Tuning a nanobody against TusB

The target is the bacterial sulfurtransferase complex subunit TusB: MAVLNPNIAGGEVQKKIAVLVRERQSEALRMSLGLILVDDLVDVYVLDRKLQAAGETALHLETLKEMDVQVRTNCRENEGMEYLPADAIALSLPRYDHILAY

The starting binder is a 123-residue nanobody: DVQLVESGGGLVQPGGSLRLSCAASGFTDNRYFLGWFRQAPGKEREFIGAILEPTGSLFYAISEKGRFTISRDNSKNTLYLQMNSLRPEDTAVYYCAKWDVSISARDGRWDYWGQGTLVTVSS

The site on TusB is largely helical. L33, I36, L37, V38 and M67 form a hydrophobic patch, accompanied by the polar or charged R30, D39, H60, T63 and E66. The nanobody meets it with its three binding loops (CDR1, CDR2 and CDR3) and part of its framework.

All structures and binding outcomes here are computed predictions, not measurements. Residues are numbered sequentially along each chain, without an antibody scheme. Each mutant is made from, and compared with, the best design so far, called the parent.

1. The first substitution is S to R at position 104, where the CDR3 serine has no steady contact with TusB. Our model suggests that it has little effect on recognition of the target, so the parent stays. The arginine finds no partner either, which probably explains why its extra length and charge count for so little.

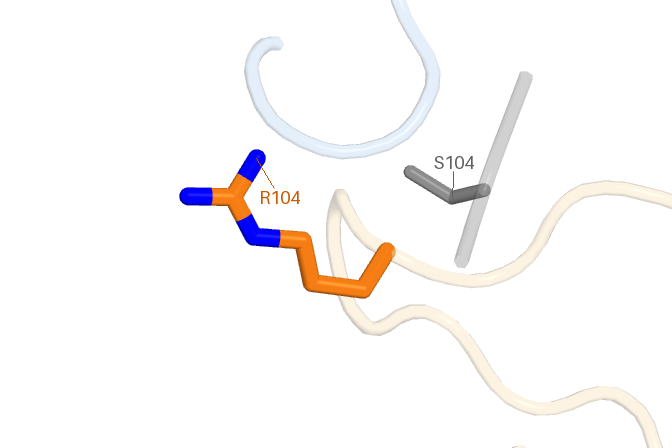
S to R at position 104, with the old binder laid onto the new pose, the old side chain gray and the new one orange; target residues, blue in close-ups, are too distant to appear here. In every panel, a dashed line is a polar contact in that particular model; the description keeps to bonds found in a majority of the models.

2. Next is R to N at position 31 in CDR1. The arginine lies against target E62 and T63 and forms salt bridges with E62 and E66. With this substitution, the parent is predicted to be outperformed, and N31 is carried forward. The asparagine only grazes target T63 and E66, while binder V101 gains contact with E66. Exposed salt bridges often return little for the cost of ordering a long side chain, and a shorter residue may let the neighboring loop settle closer.

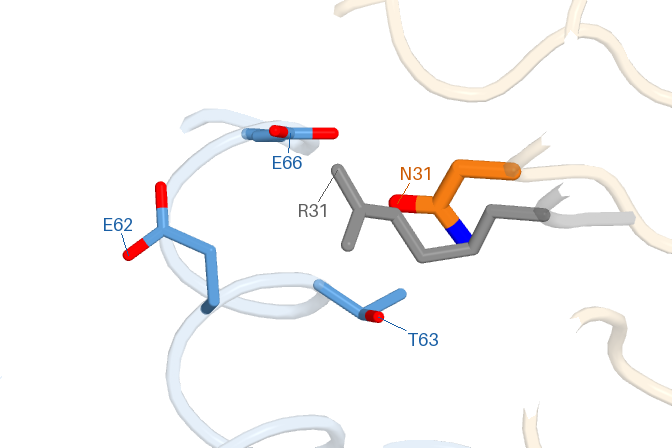
R to N at position 31, with target E62, T63 and E66.

3. This mutant combines S to Y at position 57, L to I at 58, F to E at 59 and R to Y at 109. In CDR2, S57 hydrogen-bonds to target H60, L58 brushes M1 and R30, and F59 rests on R30, L33, G34 and L37. In CDR3, R109 bonds to the target's I36 backbone and pairs with D39. Versus the parent, the mutant is predicted to bind far worse and is dropped. It cannot be placed reliably, so its contacts are unknown. A charge on the hydrophobic patch is a plausible problem, but no substitution is isolated.

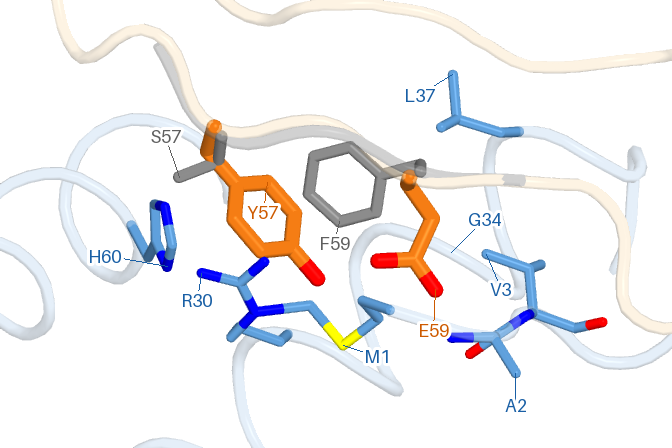
F to E at position 59 and S to Y at 57, laid onto the parent's pose near target R30, G34, L37 and H60.

4. Another combination brings F to L at position 33, L to I at 52, F to Y at 59 and R to Y at 109. Binder F33 touches target L37 and M67, and L52 touches T63, while F59 and R109 hold the contacts just described. The prediction for this mutant against the parent: far weaker. Again no dependable binding pose emerges. Three of the substitutions look conservative, but even small changes of shape may add up, and their effects cannot be separated from the loss of the arginine.

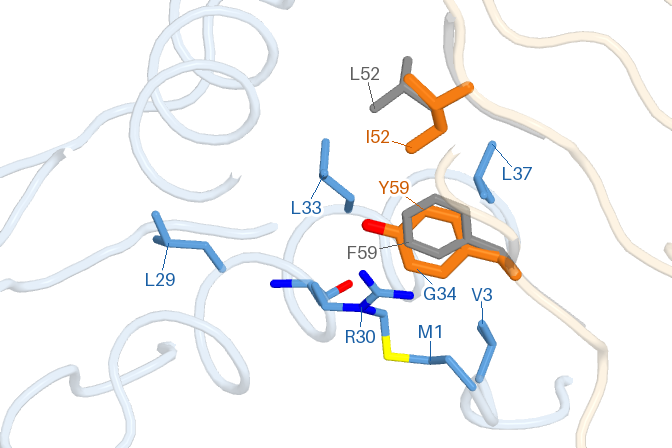
F to Y at position 59 and L to I at 52, laid onto the parent's pose near target R30, L33, G34 and L37.

5. F to W at position 33 enlarges the CDR1 ring that sits against target L37 and M67. Versus the parent, the modelled mutant is probably the weaker binder. Tryptophan keeps those partners and reaches target L33 too, but the pose shifts, separating binder W99 from target I36 and binder I62 from target N5. The larger ring seems to gain local contact at the expense of the wider fit.

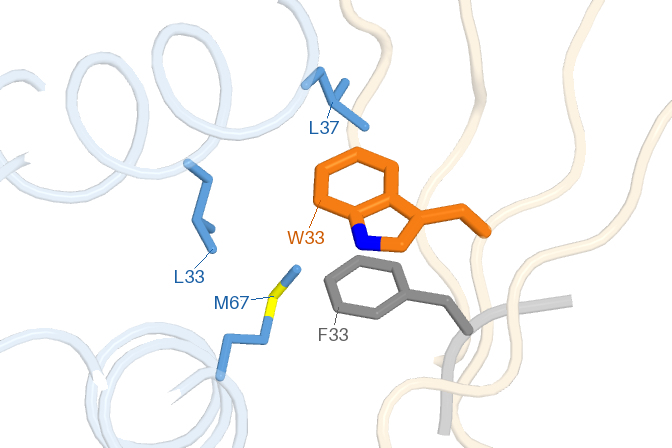
F to W at position 33, with target L33, L37 and M67.

6. F to L at position 59 replaces the ring lying across target R30, L33, G34 and L37. Our model suggests that this hinders recognition of the target. Leucine only skims those residues, and new CDR3 bonds to target L37, D43 and M67 do not make up the difference. Because G34 has no side chain, it likely leaves a shallow hollow that a broad ring fills better.

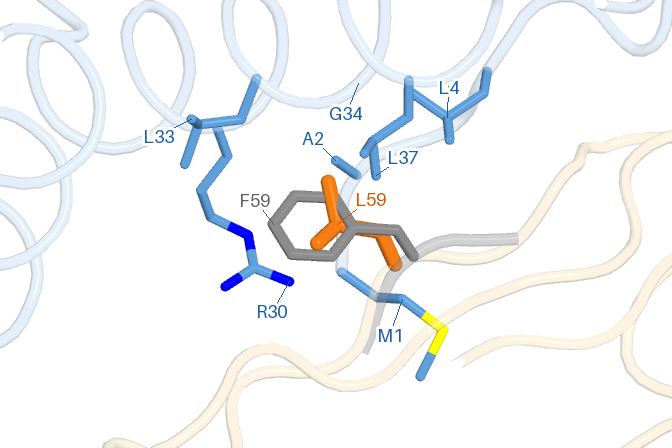
F to L at position 59, with target R30, L33, G34 and L37 among the residues drawn.

7. W to V at position 99 shrinks a CDR3 residue that covers target I36, L37 and M67. If this goes ahead, the parent is expected to remain the better binder by far. Valine makes no lasting contact, and the salt bridge from binder R109 to target D39 disappears as well. Although hydrophobic, valine is apparently too short to reach the patch.

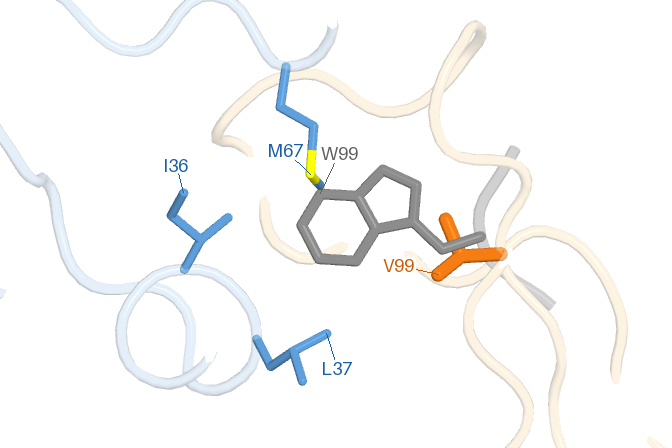
W to V at position 99, with target I36, L37 and M67.

8. L to A at position 58 trims a CDR2 residue in light contact with target M1 and R30. Versus the parent, this mutant is predicted to bind worse. Alanine loses those contacts and binder I62 leaves target N5, although hydrogen bonds to target E66 and M67 appear elsewhere. The contacts do not clearly explain the result; leucine may help support the segment that carries F59.

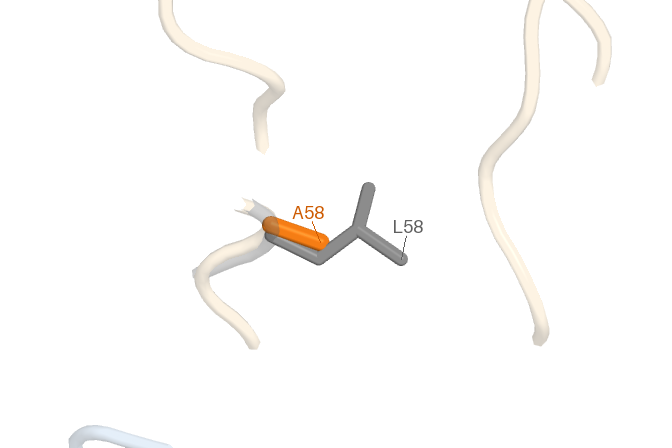
L to A at position 58, with no target residue near enough to draw.

9. Here L to T at position 52 joins S to T at 57, R to K at 106 and R to K at 109. In the parent, L52 touches target T63, S57 bonds to H60, R106 has no steady partner, and R109 engages I36 and D39. This mutant against the parent: computed to be far weaker. T52 loses contact, while T57 keeps its bond and leans on target R30 and H60. K106 grazes target D68, and K109 retains the salt bridge but not the backbone bond. The losses at 52 and 109 are possible causes, though neither is isolated.

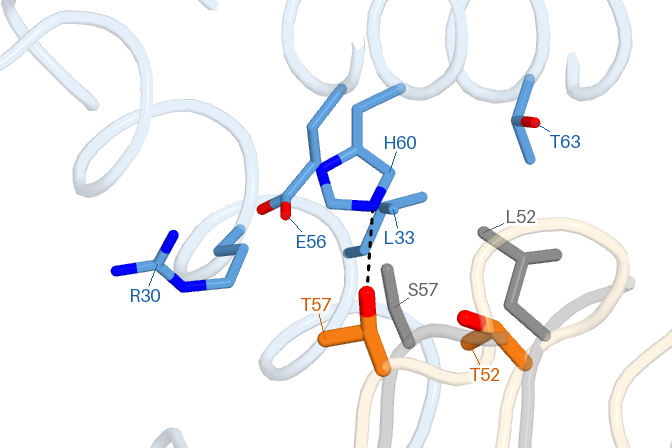
S to T at position 57 and L to T at 52, with target R30, L33, E56, H60 and T63.

10. R to Y at position 109 now comes alone, replacing the arginine that bonds to the target's I36 backbone and D39. Versus the parent, the modelled mutant is probably a much weaker binder. Tyrosine has no positive charge to offer D39 and finds no other stable contact. This substitution could therefore account for much of the loss in mutants 3 and 4, without clearing their other changes.

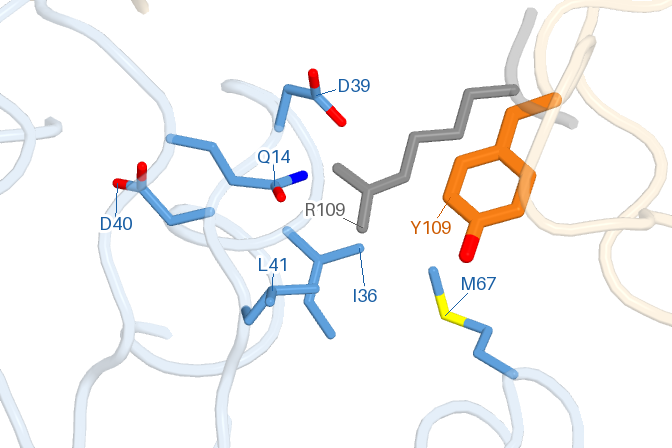
R to Y at position 109, with target I36, D39 and their neighbors.

11. S to T at position 57 also comes alone, adding a methyl group to the residue that hydrogen-bonds to target H60. Our model suggests that this enhances recognition of the target, and the mutant becomes the parent. Threonine preserves the bond and nestles against target R30 and H60, so the methyl probably fills spare room. In mutant 9, the accompanying substitutions evidently masked a useful change.

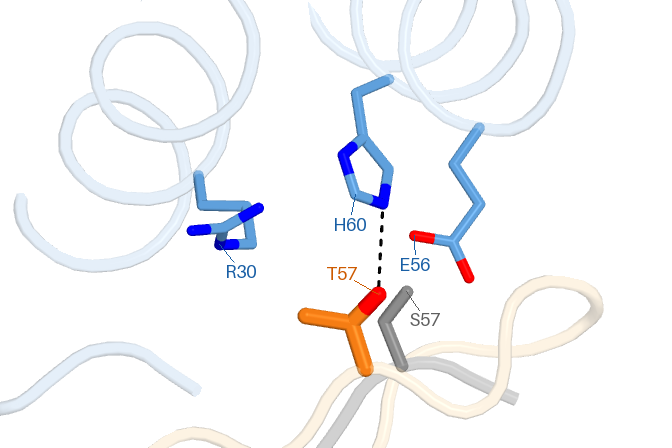
S to T at position 57, with target R30, E56 and H60.

12. N to R at position 31 restores the original residue where asparagine now just brushes target T63. If this goes ahead, the parent is predicted to be the better binder, so N31 stays. Arginine bonds to target T63 and regains its E66 salt bridge, but binder T55 loses target E56 and H60, and T57 loses its hydrogen bond. Despite some gains elsewhere, the long side chain again seems to compromise the fit of another loop.

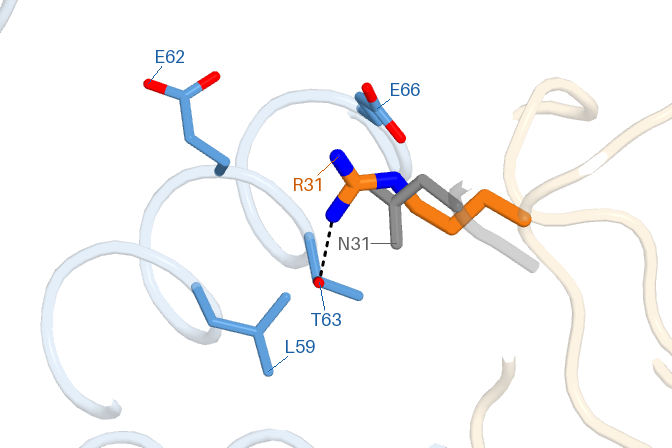
N to R at position 31, with target L59, E62, T63 and E66.

13. D to R at position 107 reverses the charge of a CDR3 residue with no regular partner on TusB. Versus the parent, the mutant is predicted to bind about equally well, and it is not kept. Arginine also stays clear of the target, suggesting that charge matters little here.

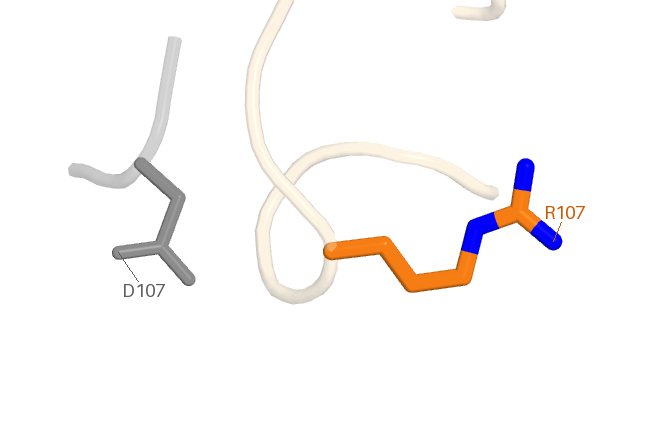
D to R at position 107, with the old binder laid onto the new pose and no target residue close enough to draw.

14. This mutant carries A to Y at position 50, P to D at 54, F to M at 59 and I to Y at 103. A50 lightly touches target L37, F59 now lies on A2, L33, G34 and L37, and the other two have no steady contact. The predicted binding against the parent: far weaker. Y50 presses on target L37, while D54 and Y103 graze target L59 and M67 respectively. M59 disengages, the pose shifts, and binder F47 loses target L37. Crowding at 50 and the missing ring at 59 may both contribute.

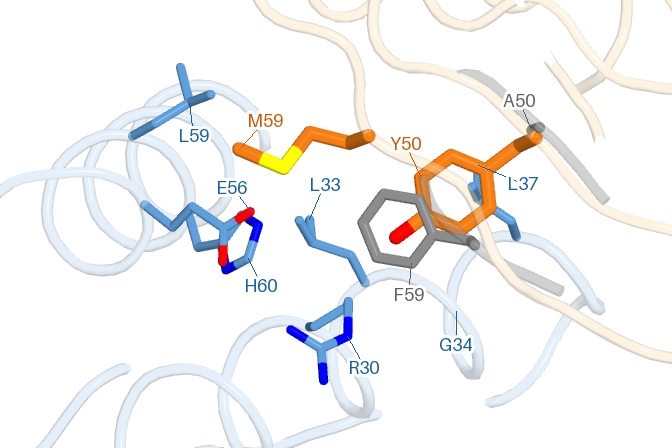
F to M at position 59 and A to Y at 50, with the old binder laid onto the new pose near target R30, L33, G34 and L37.

15. N to D at position 30 arrives with E to V at 53, P to S at 54 and W to R at 99. Of the old residues, only W99 consistently touches the target, at I36, L37 and M67. Versus the parent, the modelled mutant is probably the stronger binder, and all four substitutions are carried forward. R99 hydrogen-bonds to the target's I36 backbone, while the other three remain out of contact. Binder A105 meets target I36, W110 bonds to the L37 backbone and N31 bonds to E66, though CDR2 gives up some contact with target E56 and H60. Unlike valine, arginine may be long enough to serve at 99, but the credit belongs to the group.

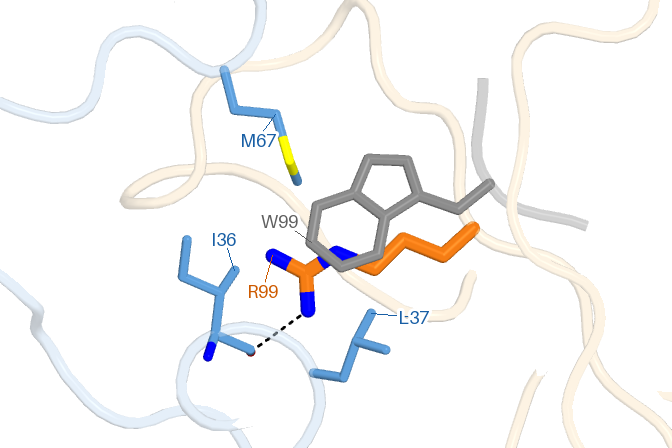
W to R at position 99, with target I36, L37 and M67.

16. V to H at position 101 alters a CDR3 residue resting against target E66. Our model suggests that this greatly hinders recognition of the target. Histidine bonds to E66 and touches M67, but the pose moves and binder N31 loses its own bond to E66. The bulkier polar ring may compete with N31 and push the binder out of position.

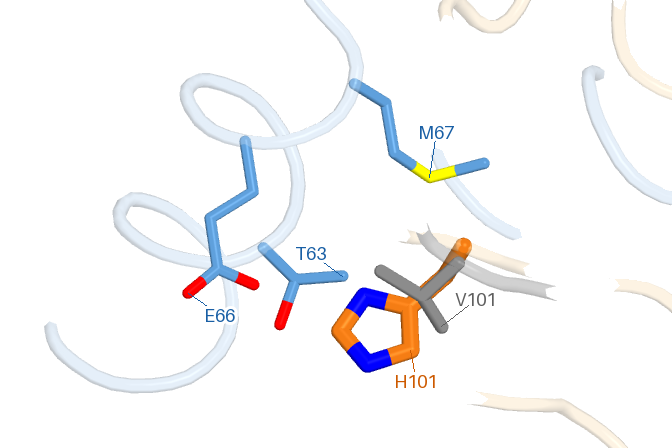
V to H at position 101, with target T63, E66 and M67.

17. S to F at position 104 replaces a serine that now skims target M67 and D68. With this substitution, the parent is expected to be roughly matched as a binder, and it is retained. The ring settles on target D68 and binder R106 forms a salt bridge there, while binder L52 loses target T63. The gains and the loss may cancel.

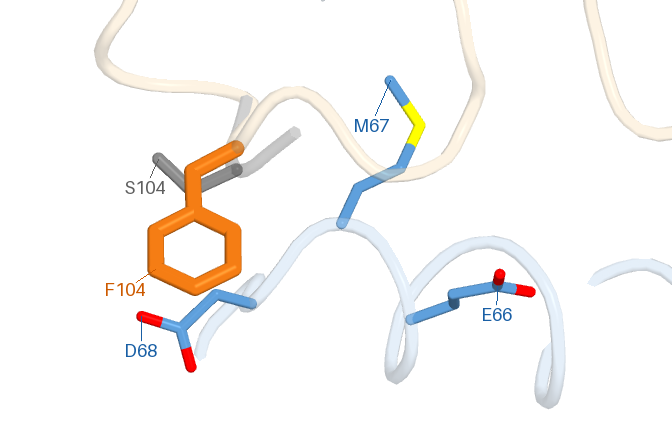
S to F at position 104, with target E66, M67 and D68.

18. Y to F at position 32 removes a hydroxyl from a CDR1 residue without steady target contact. Versus the parent, the mutant is computed to bind about as well, so tyrosine stays. Phenylalanine does not engage TusB either, and the hydroxyl appears to matter little to the interface.

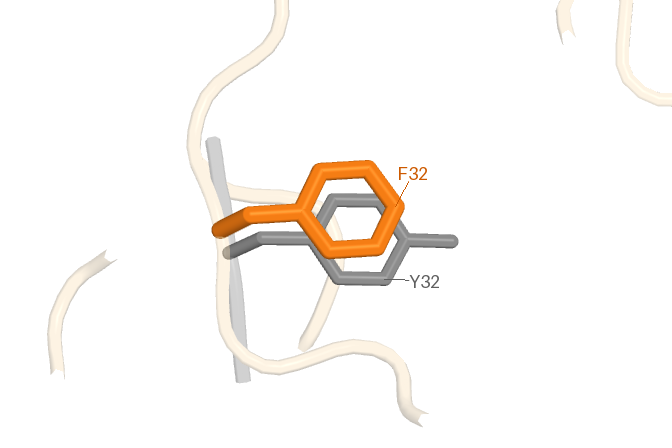
Y to F at position 32, with no target residue within drawing range.

The best design overall is mutant 15: DVQLVESGGGLVQPGGSLRLSCAASGFTDDNYFLGWFRQAPGKEREFIGAILVSTGTLFYAISEKGRFTISRDNSKNTLYLQMNSLRPEDTAVYYCAKRDVSISARDGRWDYWGQGTLVTVSS

It differs from the start by N to D at position 30, R to N at 31, E to V at 53, P to S at 54, S to T at 57 and W to R at 99. It is predicted to bind far better than the starting nanobody, with a confidently modelled interface.

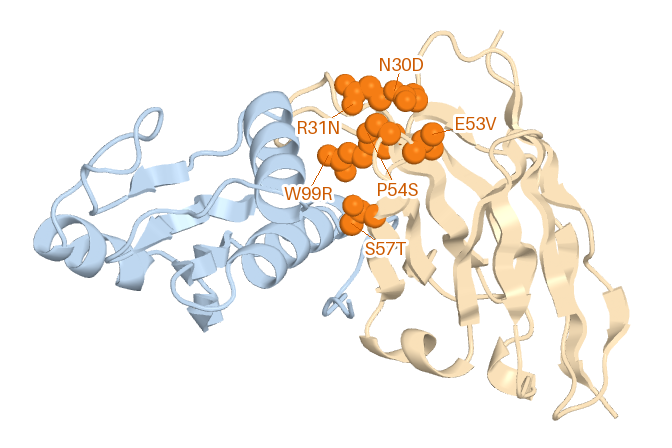
The final complex, with TusB pale blue, the binder pale orange and the side chains that differ from the start as orange spheres.

So what does TusB want from a binder? The predictions favor aromatic cover for the patch around target L37, supplied by binder F33, F47, F59 and W110. Size matters: phenylalanine is preferred to tryptophan at 33 and to leucine at 59. Around this core they favor compact side chains, with N31 and V101 beside target E66 and T57 against target R30 and H60. Leucine is preferred to alanine at 58.

In CDR3, the predictions favor reach toward target I36. The best design has arginine at 99, bonding to the target backbone, although that substitution is only tested in company. Arginine is also preferred to tyrosine at 109, where it pairs with target D39 in earlier parents, even though it is not among the final design's main contacts.

The changes to avoid are a short side chain at 99, loss of the ring at 59, tyrosine at 109, arginine at 31, and extra bulk at 33 or 101 that adds a local contact while shifting the pose. Positions 32, 104 and 107 tolerate the substitutions tried, with no predicted gain.